Client: How does a nanobody grip a surface that mixes acidic and basic side chains with hydrophobic ones, spread over helices, strands and loops? My target is an ABM domain-containing protein.

Target sequence: MFALVVKFHLIDANKAEAFDRLVAETVQAIRDHEPGTLVYATHAVEGEPLSRVFYEVYRDRAAFDEHERQPHTRRFLDRRGEFIESFRVEFLAPAAAKGLSA

Starting nanobody: QVQLQESGGGLVQPGGSLRLSCAASGFTLRTRESSWVRQAPGEGREWVSVINGELANTYYVDSVKGRFTIARDNVKNTLYLLMDSLKSDDTAVYYCAKLIEVAPGEARLYWGQGTQVTVSS

Consultant: It has to repay the cost of stripping water from polar groups while fitting the nonpolar ones. Every structure and binding change here is computed, not measured. Numbering runs sequentially along each chain, with no antibody scheme, and each round compares a mutation with the template, the best design so far.

Client: What is the predicted consequence of G105K?

Consultant: Decline. This CDR3 glycine makes a backbone hydrogen bond with the target's V89. The lysine variant cannot be placed reliably on the target, so its contacts offer no explanation.

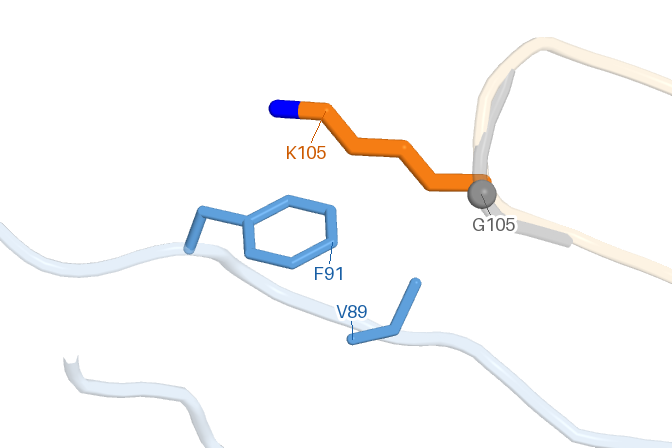
G105K near target V89 and F91, with the old side chain gray, the new one orange and target residues blue. Only one of the repeated predictions is pictured each time, with dashes for its possible hydrogen bonds; the discussion ignores those that don't recur across predictions.

Client: If the binder carries S34L, does binding get stronger?

Consultant: No, it is predicted to stay about the same. Neither serine nor leucine at this CDR1 position keeps hold of the target, so the added hydrocarbon apparently finds no partner.

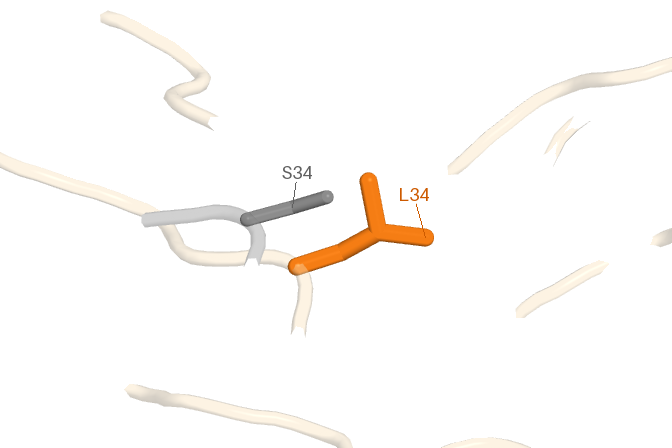
S34L, with no target residue near enough to draw.

Client: Would A103V bind more weakly than the template, or more strongly?

Consultant: More weakly, the prediction says. This CDR3 alanine only grazes the target's R88, and valine leaves the binding arrangement uncertain. Branching may disturb the loop, though that is conjecture.

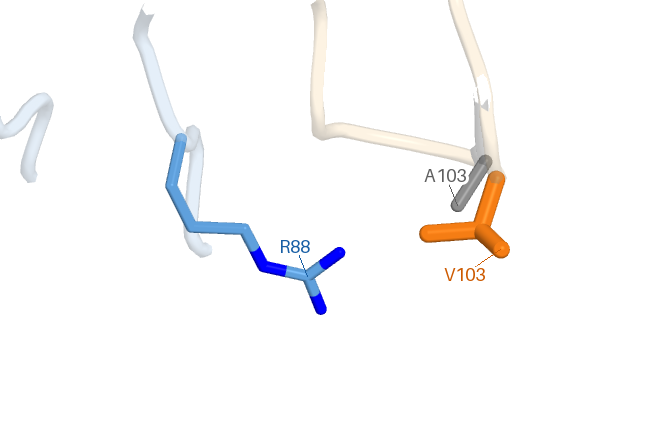
A103V beside target R88.

Client: Which better describes L55V, a stronger binder or a weaker one?

Consultant: Neither; it is modelled as equivalent. The CDR2 leucine brushes the target's R74, while valine has no lasting contact, suggesting that the touch is worth little.

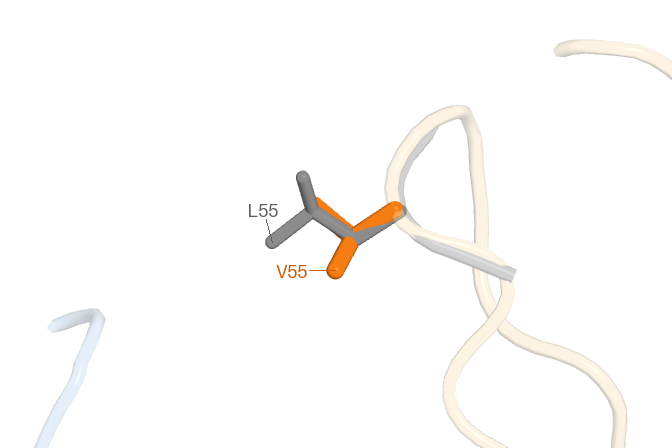
L55V, with the old binder overlaid on the new pose and no target residue close enough to draw.

Client: Should L55F go into affinity maturation?

Consultant: It is optional; predicted binding seems unaffected. An aromatic ring can stack against arginine, but phenylalanine turns leucine's faint contact with target R74 into nothing durable. The template keeps leucine.

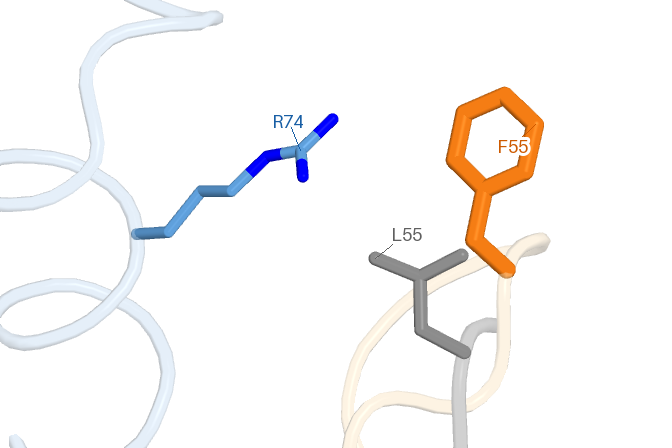
L55F beside target R74.

Client: What verdict sums up the prediction for R108L?

Consultant: Decline, and a steep one. The CDR3 arginine lies against the target's S86, between two binder residues that pair with the target's backbone. Leucine gives no trustworthy complex. Perhaps this spot needs a polar side chain, but the one contact hardly explains so large a loss.

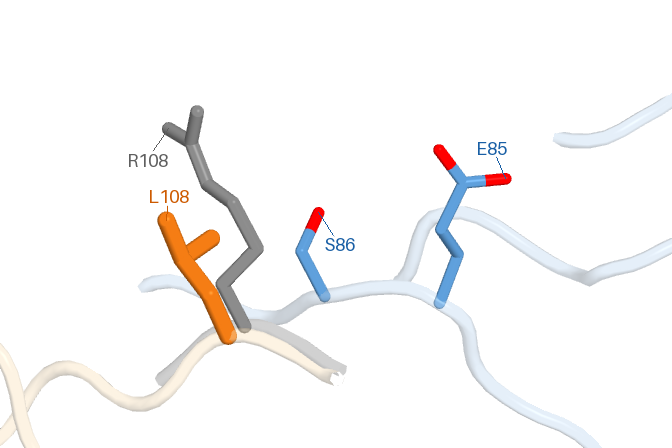
R108L overlaid on the earlier pose, with target E85 and S86.

Client: With E106R, does binding strengthen?

Consultant: No, it is predicted to weaken greatly. The CDR3 glutamate rests against the target's R88 and forms a salt bridge with it. The variant has no dependable placement, plausibly because reversing the charge turns attraction into repulsion.

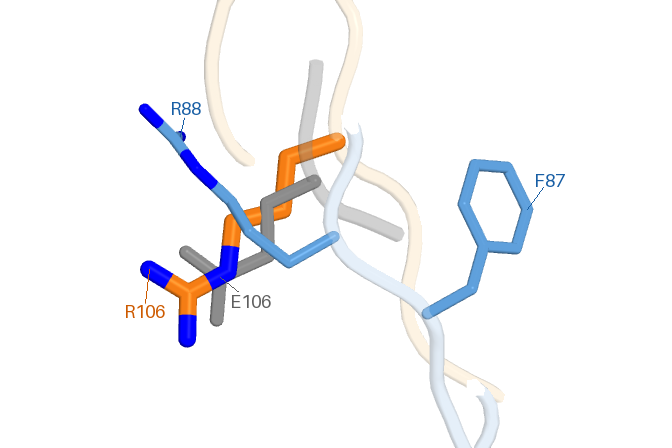
E106R overlaid on the earlier pose, with target F87 and R88.

Client: Is L99D weaker than the template, or stronger?

Consultant: Much weaker, by prediction. This CDR3 leucine sits against the target's I84, a hydrophobic pairing, and with aspartate no clear binding mode emerges. Burying a carboxylate there would probably cost hydration with little in return.

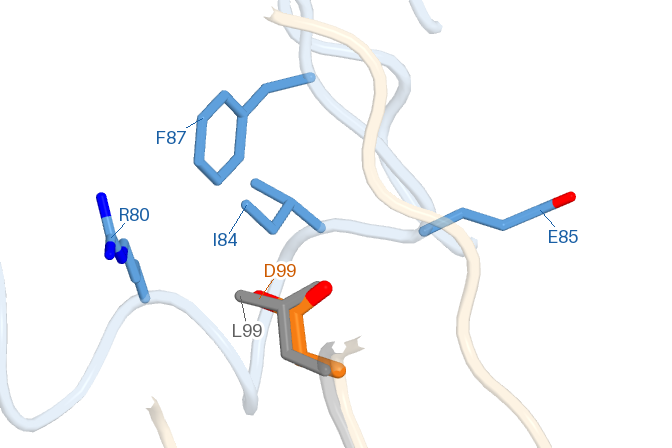
L99D overlaid on the earlier pose, with target R80, I84, E85 and F87.

Client: Does L55W make a stronger binder or a weaker one?

Consultant: Neither; computed binding is equivalent. Tryptophan gives up leucine's slight touch on target R74 and finds no stable replacement. Extra bulk seems to buy nothing here.

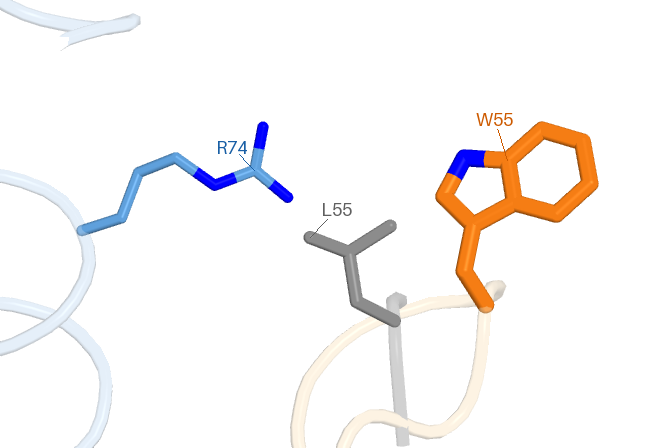
L55W beside target R74.

Client: Does V50R belong in affinity maturation?

Consultant: It is optional, with binding expected to be unchanged. Valine in CDR2 skims the target's D78. Arginine forms a salt bridge with target E82 but also presses against the positive R79 there. Meanwhile, binder E33 trades its salt bridge with target R80 for a hydrogen bond to the G81 backbone. Gains and costs appear to cancel, and valine stays.

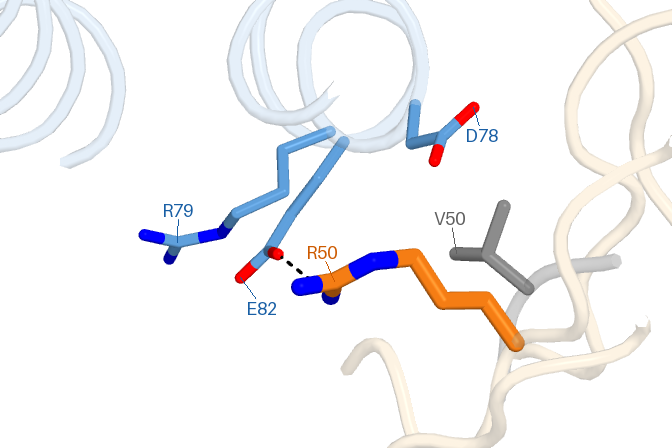
V50R among target D78, R79 and E82.

Client: Can you give the predicted effect of A107L?

Consultant: Decline. This CDR3 alanine nestles against the target's F87, and their backbones share a hydrogen bond. The leucine variant's position is unresolved; a larger side chain may hold the backbones too far apart.

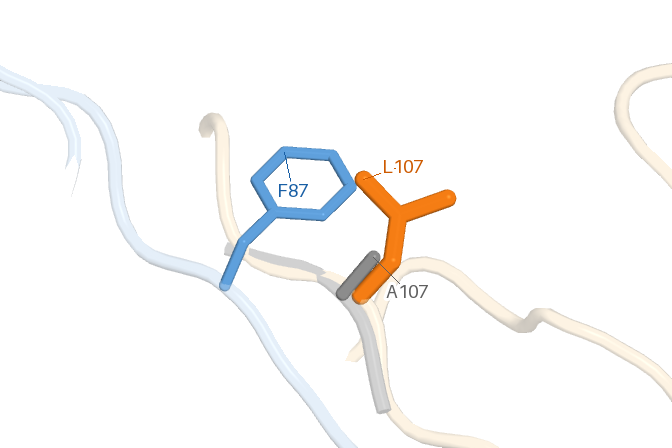
A107L overlaid on the earlier pose, with target F87.

Client: If the binder carries R32L, does it hold more tightly?

Consultant: Yes, predicted binding gets stronger, and this becomes the template. The CDR1 arginine sits near the target's R80, positive against positive, whereas leucine lightly touches both R80 and F87. Relief of repulsion is the likely benefit. Elsewhere, binder V50 settles against target D78, while framework W47 loses its packing against target I11 and K15.

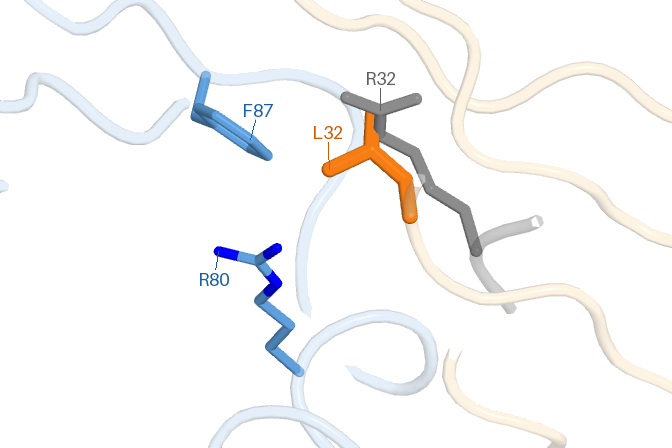
R32L beside target R80 and F87.

Client: Would L55T bind more weakly than this template, or more strongly?

Consultant: More strongly, as modelled, so it is carried forward with R32L. Leucine grazes target R74, and threonine grazes both R74 and D78. Binder L32 now rests on target F87, and binder E33 gains hydrogen bonds to the target backbone at R80 and G81, although E33 and V50 lose packing against target L77 and D78, respectively. Similarly sized valine makes no difference, which points to the hydroxyl suiting these charged surroundings, but that comparison involves the earlier template.

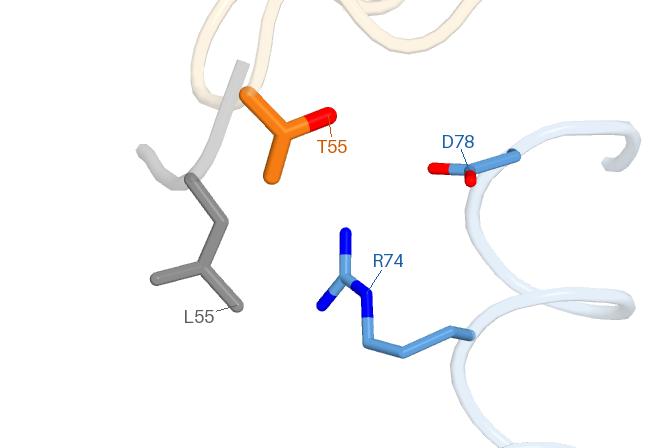
L55T beside target R74 and D78.

Client: Which describes N52Y, a stronger binder or a weaker one?

Consultant: A far weaker one, in the prediction. The CDR2 asparagine lies against target D78 and hydrogen-bonds to it. Tyrosine keeps the packing but bonds to that residue's backbone. Binder N57 loses packing with D78, and binder E33 and L99 lose contacts with target R80. The large ring may be displacing its neighbors.

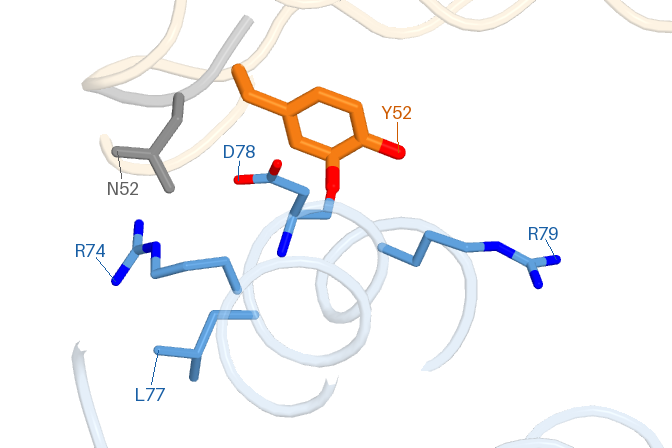
N52Y among target R74, L77, D78 and R79.

Client: Should L32W go into affinity maturation?

Consultant: No; it seems to undermine predicted binding. Leucine rests on target F87, and tryptophan covers R80 as well. Binder L99 shifts from R80 to F87, while binder E33 exchanges its bond to the R80 backbone for packing. The indole may crowd this patch, despite touching more of it.

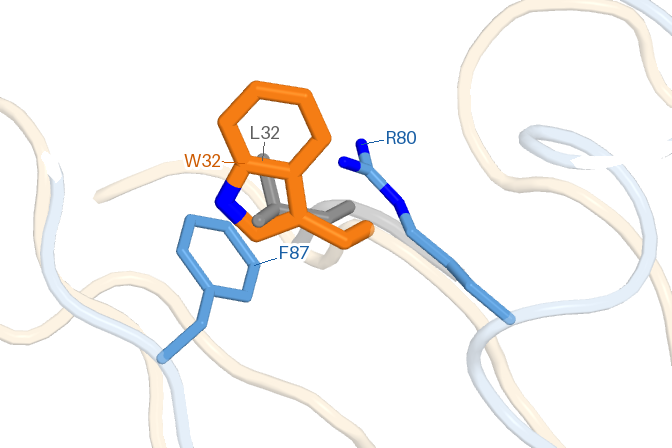
L32W beside target R80 and F87.

Client: What binding change is expected from G105D?

Consultant: None. Aspartate preserves glycine's backbone bond to target V89 and adds packing against V89 and F91, while binder N57 loses packing with target D78. Glycine stays, but is evidently not essential. Lysine's trouble may therefore come from its length or positive charge.

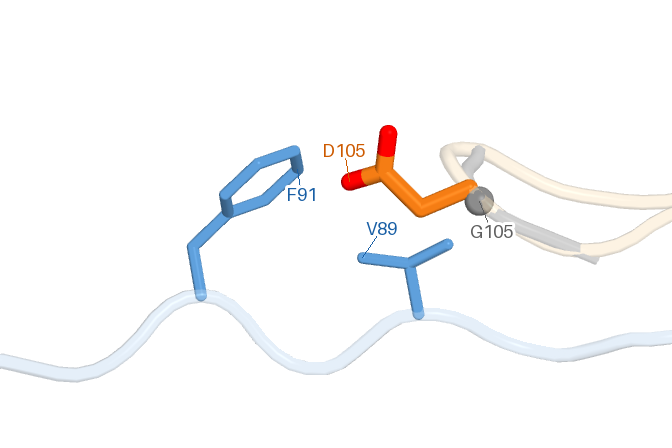
G105D beside target V89 and F91.

Client: Does N52H make binding stronger?

Consultant: No, computed binding stays about the same, and asparagine remains. Histidine keeps a hydrogen bond to target D78 and moves its packing to L77. Binder L99 replaces L32 against target F87, and binder E33 loses its bonds to the target backbone. A compact polar ring seems easier to accommodate than tyrosine.

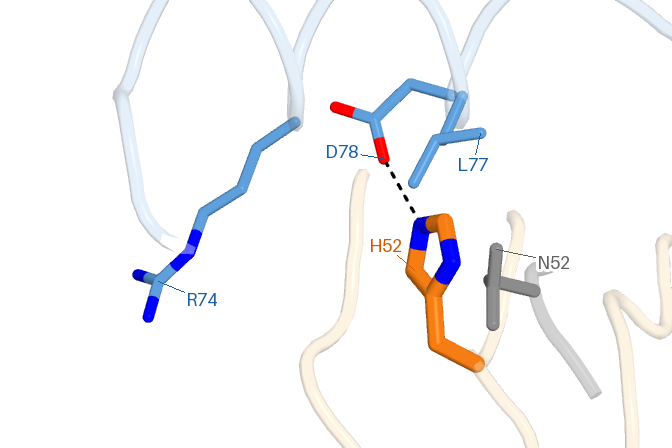
N52H among target R74, L77 and D78.

Client: Would N57R be weaker than the template, or stronger?

Consultant: Probably neither; they are predicted to be roughly equal. This CDR2 asparagine meets target D78 through packing and a hydrogen bond, and arginine substitutes a salt bridge. It looks like an even trade, so the template is unchanged.

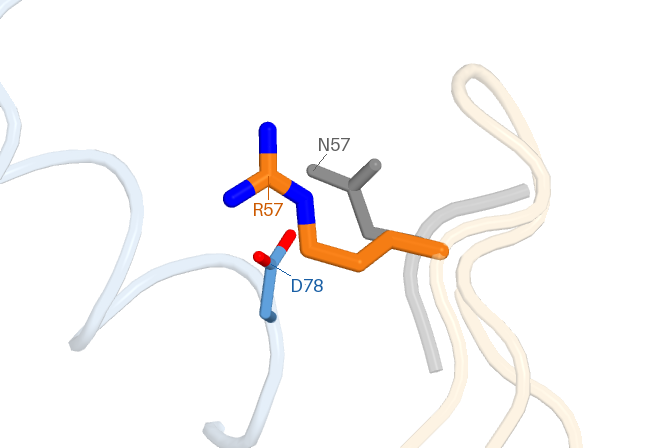
N57R beside target D78.

Client: Is E33A better described as a stronger binder or a weaker one?

Consultant: A stronger binder, by prediction, and it becomes the template. The CDR1 glutamate hydrogen-bonds to the target backbone at R80 and G81. Alanine merely brushes G81, yet binder L32 gains packing against target R80. Possibly those bonds never repay the cost of dehydrating a carboxylate, or the smaller residue lets the leucine settle closer.

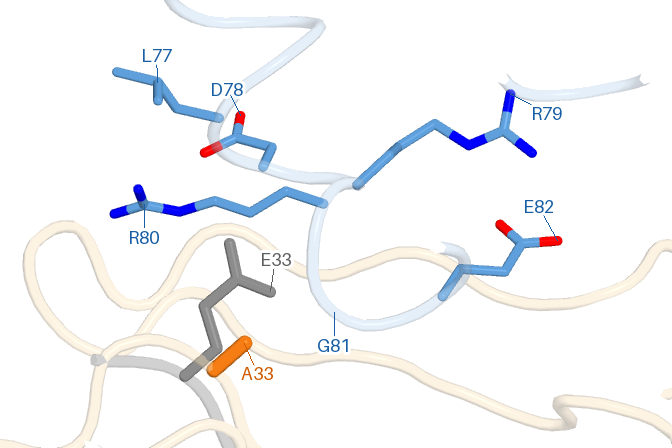
E33A beside the target stretch from L77 to E82.

Client: Which design comes out best overall?

Consultant: R32L+E33A+L55T, which is predicted to bind far better than the start and has a confidently modelled interface.

Its sequence is: QVQLQESGGGLVQPGGSLRLSCAASGFTLRTLASSWVRQAPGEGREWVSVINGETANTYYVDSVKGRFTIARDNVKNTLYLLMDSLKSDDTAVYYCAKLIEVAPGEARLYWGQGTQVTVSS

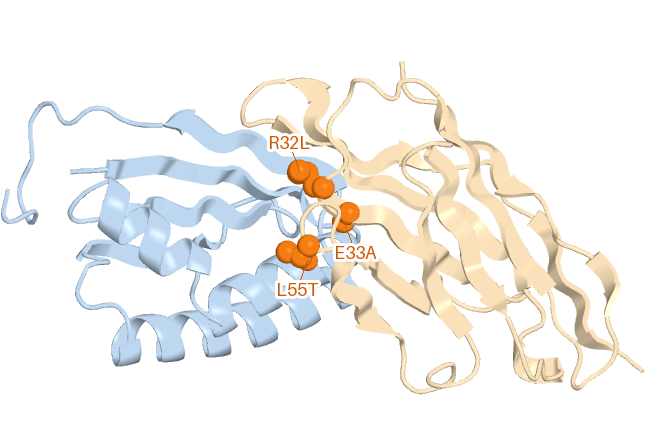
The final complex, with the target pale blue, the binder pale orange and side chains that differ from the start as orange spheres.

Client: What does this target want from a binder?

Consultant: The predictions favor a CDR3 that pairs with the target's strand, with binder G105, A107 and L109 bonding backbone to backbone with target V89, F87 and E85. They favor a small residue at binder position 107, glutamate at 106 facing target R88, arginine at 108, and a hydrophobic leucine at 99, which ends up against target R80. Valine at 103 and lysine at 105 are disfavored, while E106R, R108L and L99D cost the most.

In CDR1, they favor uncharged side chains of modest size: leucine at 32 against target R80 and F87, and alanine at 33. In CDR2, compact polar N52, T55 and N57 all hydrogen-bond to target D78 in the final model. Binder Y59 lies against target R79, framework W47 against target I11, K15 and E82, and framework R45 forms a salt bridge with target D12, though no mutation tests these. The predictions argue against arginine or tryptophan at 32 and tyrosine at 52, and see no benefit in swapping one hydrophobic residue for another at 55.